# Substitutions in a minibinder for citrate lyase acyl carrier protein

The target was the citrate lyase acyl carrier protein of *Oenococcus oeni*.

Target sequence: MEIKKTALAGTTESSDIQITLSKGNDGIDVDLTSDVKKQFGDQIVKVITDTLNKFQITNAKVRAVDKGALDCVIKARTITAASRALNQEDQINWEVL

Starting minibinder sequence: MSKEEIKRLIRVNKRILKHLKAGNEEVLIILSDPGLYPEYADAGNDIEKAIKLVEKEIKKLESRL

Modelled complex:
């Protein structure tokens, strides 16, 4: 799947994560900002990457600003950002959940 | 709106309903985004309210066939 446009989901509020998804050319590149990056950064990146792989997105740049999001929040924001970036907001594949 | 589009929206909302009844938290969080689903944003983090809103929307769509 090819990203059509830069898209954003989520906020920088407490317990949220803001995901900005844009075109990439060399795999999925996650630029994570998180106060818990040292302890949980690999897990946050894994949730983002696994979710994008379910959309069959293999090339993307991801900017993630985490403010303490639970995994379900991270997954939800990634799904929304990916759906927007693919112009599939009205065709969200609810089966990938 | 055409009958084909109404039928498509019914199918989509029935899938959403199935996920909500299964307790899927990420579906609830996606529905709370008013930029994506303004009709369901009022549910917030209340899954039972989300179920009722989706059921109401399905009934509304079915009445238009």
């Amino acid at each position: 799947m090819e990203i059509k446009k830069t898209a954003l989901a989520g906020t920088t509020e407490s317990s949220d994560i803001q995901i900005t998804l844009s075109k990439g050319n060399d795999g999925i590149d996650v630029d994570l900002t998180s106060d818990v990056k040292k302890q949980f950064g690999d897990q946050i990146v894994k949730v983002i990457t696994d979710t994008l792989n379910k959309f069959q997105i293999t090339n993307a740049k991801v900017r993630a600003v985490d403010k303490g999001a639970l995994d379900c929040v991270i997954k939800a924001r990634t799904i929304t950002a990916a759906s927007r970036a693919l112009n599939q907001e009205d065709q969200i594949n609810w089966e990938v959940l | 709106m055409s009958k084909e589009e109404i039928k498509r929206l019914i199918r989509v909302n029935k899938r959403i309903l199935k996920h909500l009844k299964a307790g899927n938290e990420e579906v609830l969080i996606i529905l709370s985004d008013p930029g994506l689903y303004p009709e369901y944003a009022d549910a917030g983090n209340d899954i039972e309210k989300a179920i009722k809103l989706v059921e109401k929307e399905i009934k509304k769509l079915e009445s238009r066939l």

All structures and effects on binding came from a computer model's assessment of the interface, and none was measured.

## Helix 2 and the loop after it

Round 1 made the substitution E25K in binder helix 2, reversing the charge of a glutamate that lay against target C72. The variant was about as good a predicted binder as the starting design, which remained the reference. Lysine also touched C72, suggesting that this contact tolerated either charge. Elsewhere, binder R15 lost its salt bridge to target E95, and binder H19 let go of the target's W94 backbone and L97.

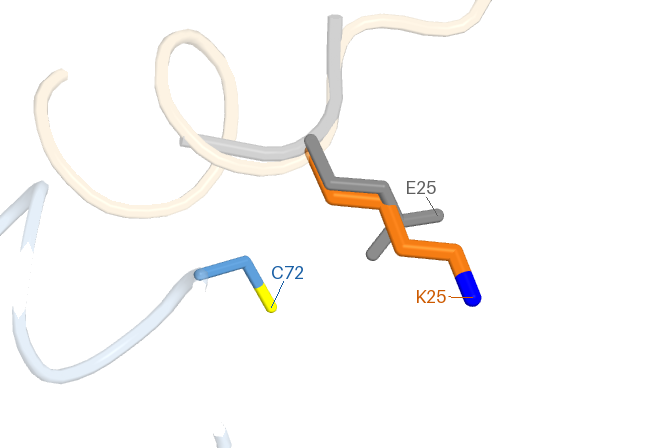
E25K beside target C72, with the old side chain in gray, the new one in orange and the target in blue. Dashes in these pictures mark polar contacts in a single prediction; the text follows the consensus of the predictions, so the two can differ.

Round 2 combined I16T in helix 1 with Y37E in the loop after helix 2. Both original residues touched target W94, and the tyrosine also met target I92. The pair gave a poorer predicted binder, which the model could not place reliably. Polar replacements probably suited these nonpolar partners badly, although the two effects could not be separated.

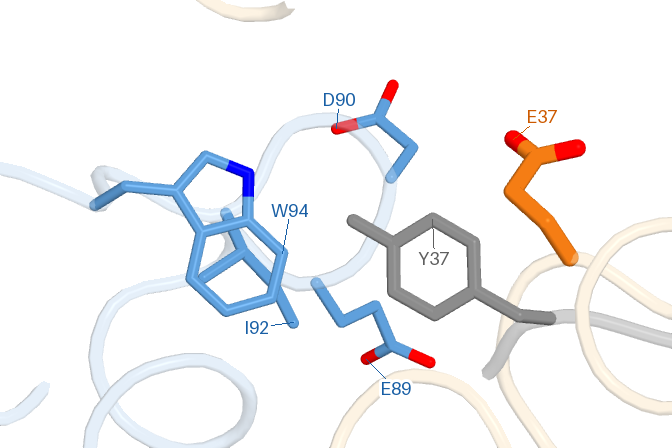
Y37E with target E89, D90, I92 and W94.

In round 3, I29K changed a helix 2 isoleucine that rested on target C72, V73 and A76, while L36Y changed a loop leucine lying against target T80, E89 and I92. This design was a poorer predicted binder than the reference, and its position on the target was uncertain. A charge on a nonpolar patch or a bulky ring in the leucine's space could each have been responsible.

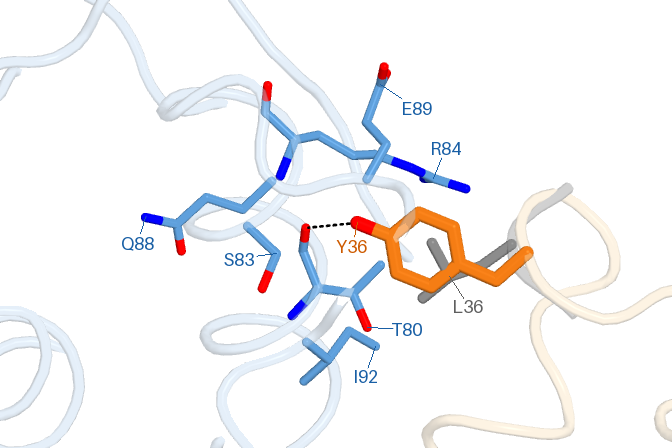
L36Y among target T80, S83, R84, Q88, E89 and I92.

Round 4 tested L36Q alone, putting an amide where the leucine met target T80, E89 and I92. The result was a poorer predicted binder with no dependable binding geometry. Glutamine is near leucine in size but polar, so the site appeared to favor a hydrophobic side chain despite the neighboring glutamate.

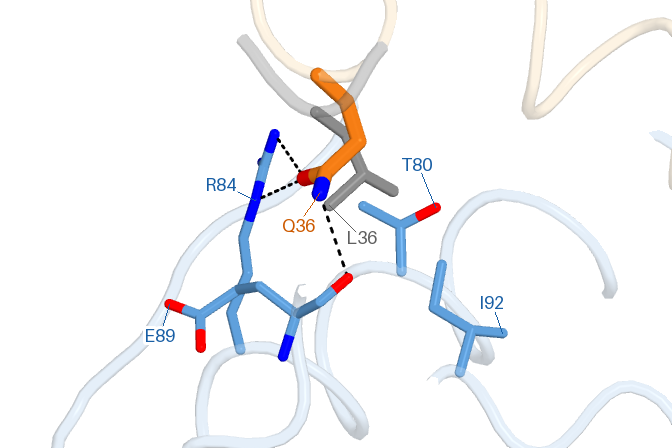
L36Q with target T80, R84, E89 and I92.

Round 5 brought back E25K, at the contact with target C72, together with E57R in helix 3, where the glutamate had no consistent target partner. The combination was a better predicted binder and became the reference, carrying both substitutions forward. Neither new residue touched the target steadily, and binder E26 lost its salt bridge to target K75 and its contact with target A76, so the contacts did not explain the gain. Since E25K alone had changed little, E57R probably mattered, by itself or with K25, perhaps through overall charge.

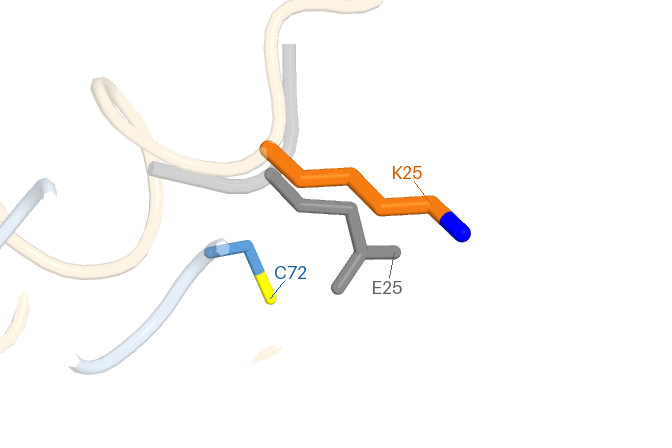
E25K next to target C72.

## The helices facing target W94 and L97

Round 6 paired I16T, at the helix 1 contact with target W94, with N24K, at a loop asparagine that only grazed target L97. Compared with the new reference, it was a poorer predicted binder. No trustworthy arrangement of the complex emerged. Both designs containing T16 had now lost ground, hinting that a hydroxyl was unwelcome beside the indole, but neither isolated that substitution.

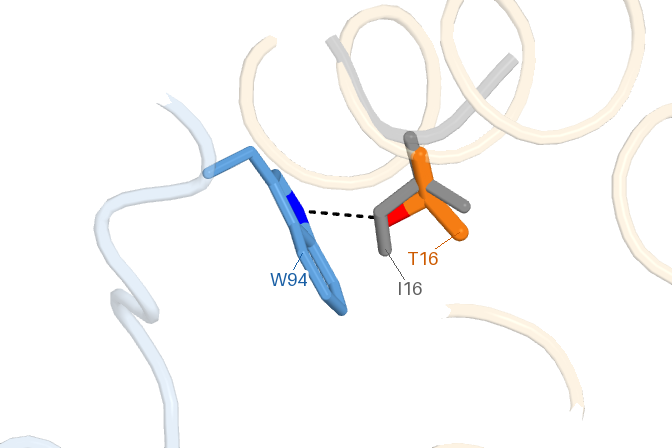
I16T beside target W94.

Round 7 altered two neighbors in helix 2 with E26K and V27P. The glutamate had touched target C72 and K75, and the valine target W94 and L97. A far poorer predicted binder resulted, and the model could not settle where it sat. Proline lacks the backbone NH used in helical hydrogen bonds and may have distorted this segment, while the lysine may have been repelled by target K75.

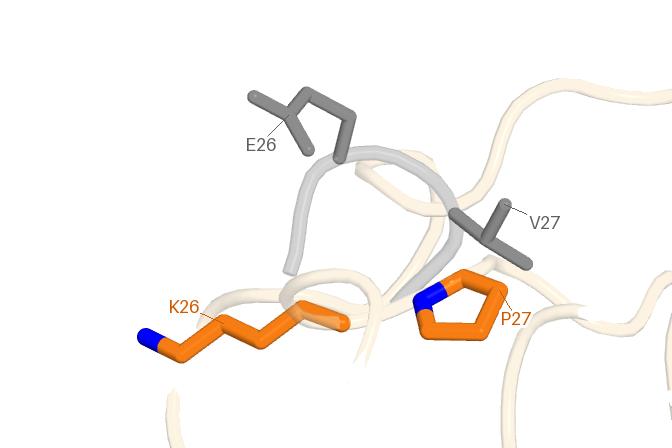
E26K and V27P, with the old binder laid onto the new pose and no target residue near enough to draw.

Round 8 introduced I16L at the contact with target W94 and E26V at the contact with target C72 and K75. As a predicted binder, the variant was level with the reference and was not kept. Leucine still met W94, and valine reached target A76 and L97 as well as the old partners. Binder R8 moved its hydrogen bond from the backbone of target D90 to target Q91, and binder R15 left W94. Gains and losses may have cancelled, and an acid at position 26 seemed dispensable.

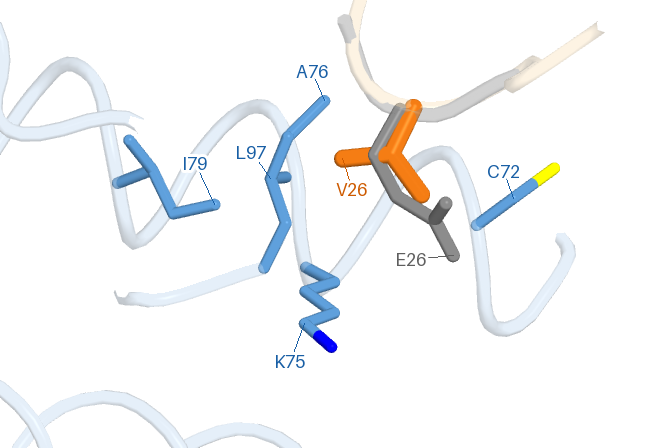
E26V with target C72, K75, A76, I79 and L97.

## Binder L31 and the loop near target E89 and I92

Round 9 used L31A to shorten a helix 2 leucine that only brushed target W94 in the reference. This made a poorer predicted binder, whose placement was unreliable. So slight a contact hardly explained the loss. The leucine may have supported the binder's own fold, holding its neighbors in position.

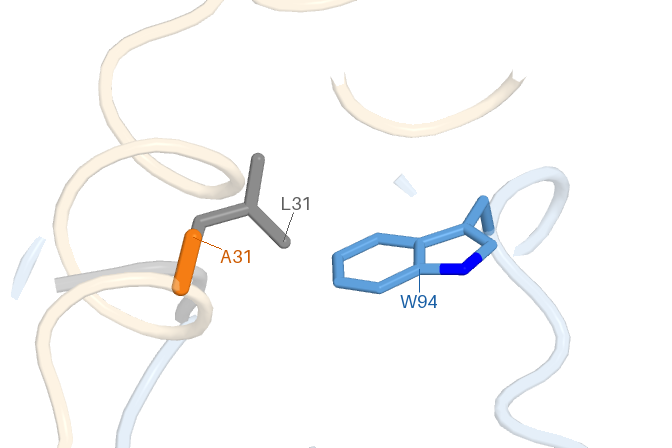
L31A near target W94.

In round 10, L36G removed the loop side chain that now lay against target E89 and I92. The design came out a poorer predicted binder, with no well-defined pose. Glycine offers almost no nonpolar surface and makes a backbone more flexible, and either property could have loosened the loop's hold.

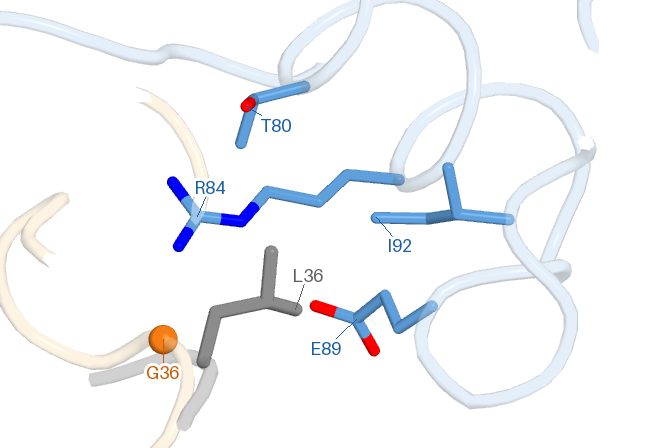
L36G with target T80, R84, E89 and I92.

Round 11 joined E26A, trimming the glutamate beside target C72 and K75, to L36I, reshaping the leucine on target E89 and I92. Together they produced a poorer predicted binder. Alanine kept only C72, whereas isoleucine kept both partners and added target T80. Binder V12, R15 and L31 gained contacts with target W94, but binder R8 and H19 lost hydrogen bonds to the target backbone, and binder Y37 left I92. Isoleucine's branching near the backbone may have shifted the loop, though the alanine could equally have been the cause.

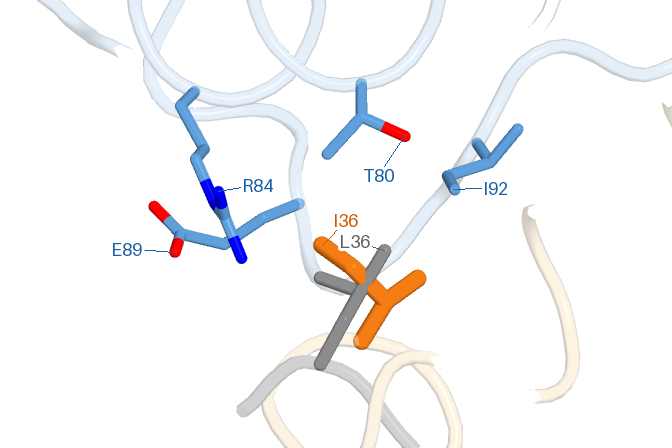
L36I alongside target T80, R84, E89 and I92.

Round 12 repeated L36Q, this time on the reference carrying K25 and R57, where the leucine touched target E89 and I92. Here it yielded a far poorer predicted binder that could not be positioned with confidence. Glutamine had now been unfavorable in two backgrounds, strengthening the inference that this site needed nonpolar packing.

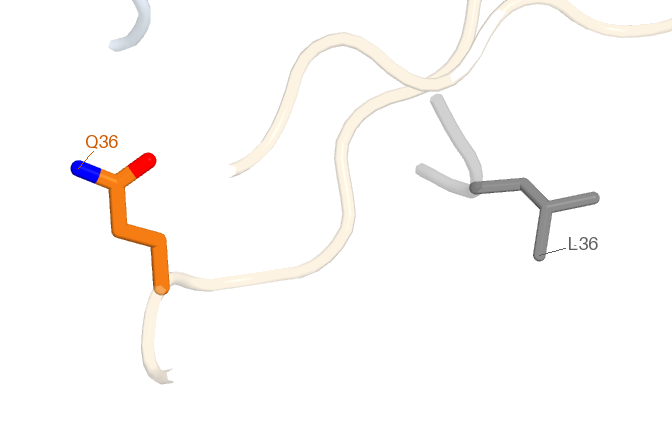
L36Q, with the old binder superimposed on the new pose and no target residue within drawing range.

## The surface around target W94

Round 13 made H19G in helix 1. The histidine had rested on target W94 and L97 and formed a hydrogen bond to the W94 backbone. Without it, the design was a poorer predicted binder. Glycine made no lasting contact, and binder V27 also lost L97, although binder R15 picked up a bond to the W94 backbone and binder E26 reached L97. The likely costs were the missing ring and glycine's weak helix propensity.

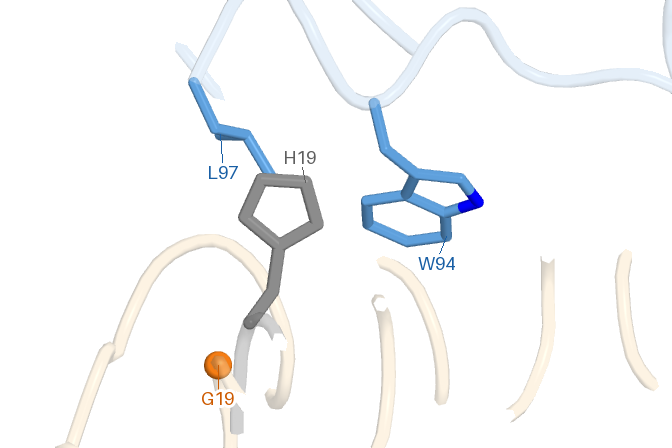
H19G with target W94 and L97.

With I16V, round 14 took one carbon from the helix 1 isoleucine lying on target W94. The variant was a slightly poorer predicted binder. Valine still touched W94, but binder R15 lost its contact there, and binder R8 and H19 lost their hydrogen bonds to the target backbone. New contacts from binder L9 and V12 to target Q91, and from binder E26 to target L97, apparently did not compensate. The smaller side chain probably filled the site a little less well.

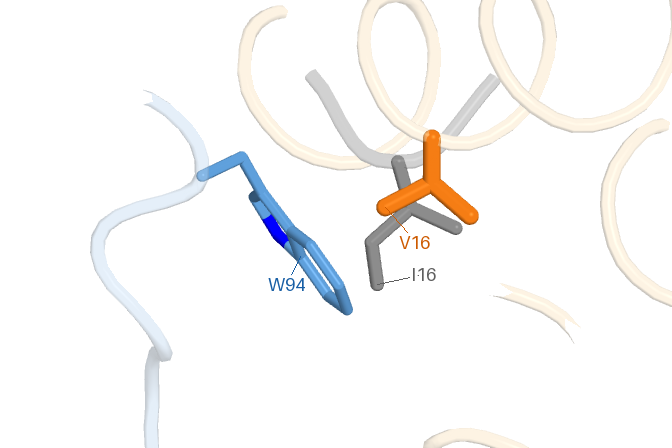
I16V against target W94.

Round 15 tried H19F, exchanging the histidine on target W94 and L97 for a ring unable to make its hydrogen bond to the W94 backbone. It was neither a better nor a poorer predicted binder, and the reference stood. Phenylalanine touched only L97, which binder E26 also reached, while binder R15 left W94 and binder R8 lost its bond to target D90. Set beside the glycine result, this suggested that a ring's bulk mattered more than the hydrogen bond.

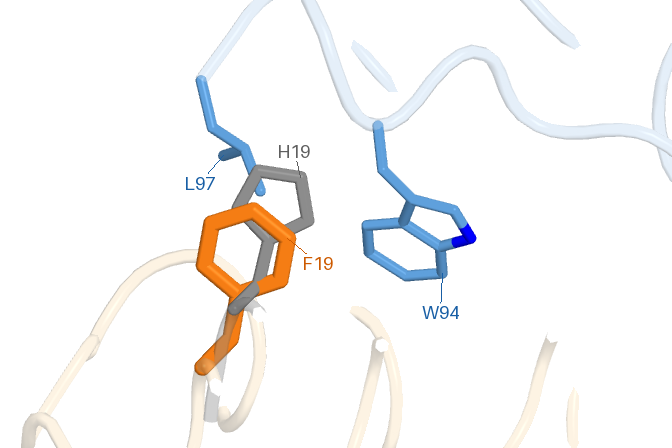
H19F beside target W94 and L97.

Round 16 placed a small polar residue in helix 2 through I30S, where isoleucine had covered target A76, I79 and W94. The design proved a comparable predicted binder and was not carried forward. Serine retained only W94, while binder R15 and I16 lost their packing there and binder H19 its bond to that backbone. New hydrogen bonds ran from H19 to target E95 and from the backbone of binder I29 to target R77, and binder E26 met A76. These may have offset the lost packing.

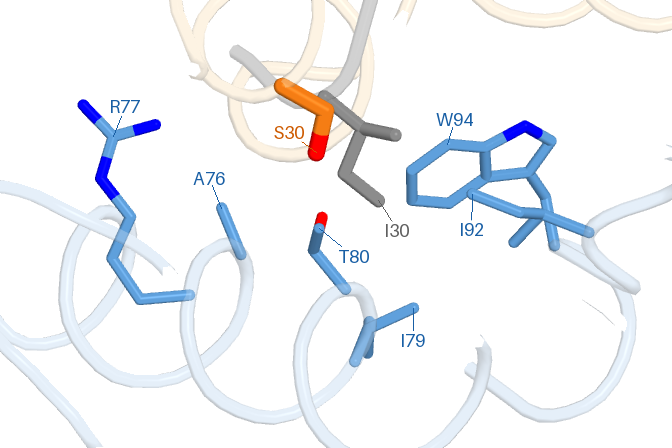
I30S among target A76, R77, I79, T80, I92 and W94.

In round 17, V27L lengthened the helix 2 valine that touched target W94 and L97. This single substitution gave a far better predicted binder, which became the reference. Leucine touched only L97, and binder I16 gained target I92. Binder I30 left W94, and binder R8 and H19 lost their hydrogen bonds to the target backbone. These contacts did not readily account for so large a gain. Leucine favors helices more than valine does, and it may also have seated the two helices better on the target.

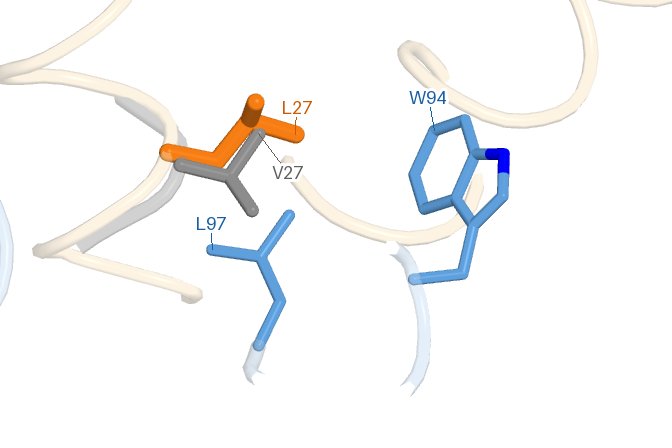
V27L with target W94 and L97.

Round 18 enlarged the helix 1 ring with H19W, at a histidine that touched only target W94 in the L27 reference. The outcome was a slightly better predicted binder, and the substitution was kept. Tryptophan spanned target W94 and L97, so its broader nonpolar face probably supplied the gain, consistent with the earlier glycine and phenylalanine variants.

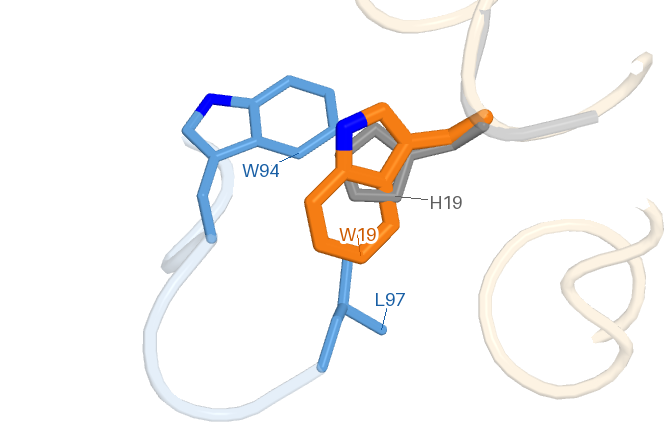
H19W next to target W94 and L97.

## The interface as a whole

The best design carried H19W, E25K, V27L and E57R. It was a far better predicted binder than the starting design, and its interface was modelled with confidence.

Final sequence: MSKEEIKRLIRVNKRILKWLKAGNKELLIILSDPGLYPEYADAGNDIEKAIKLVEKRIKKLESRL

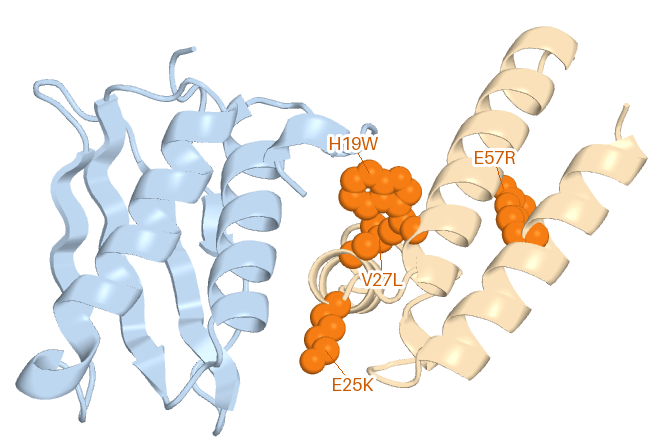
The final complex, with the target in pale blue, the binder in pale orange and side chains that differ from the start as orange spheres.

The predictions favored a mostly nonpolar binder face over target I92, W94 and L97. Binder R15, I16 and W19 gathered on W94, with I16 and Y37 on I92 and with W19 and L27 on L97. The preferred side chains were an aliphatic one of isoleucine or leucine size at 16, a large ring at 19 and, above all, leucine at 27.

Along the target helix, binder I29 and I30 covered target C72, V73, A76 and I79, although serine was tolerated at 30. Binder K25 and E26 lay by target C72, where no particular charge seemed required. In the loop, binder D33, which was never varied, formed a salt bridge with target R84. Leucine was favored at binder position 36, beside target E89, since every design that replaced it was a poorer predicted binder.

The predictions argued against glycine at binder positions 19 and 36, glutamine at 36 and alanine at 31, even though L31 made little direct contact. I16T, Y37E, I29K, E26K and V27P also looked risky, but each was seen only alongside another substitution. Overall, the model appeared to favor well-fitted hydrophobic side chains on stable helices over the preservation of any one hydrogen bond.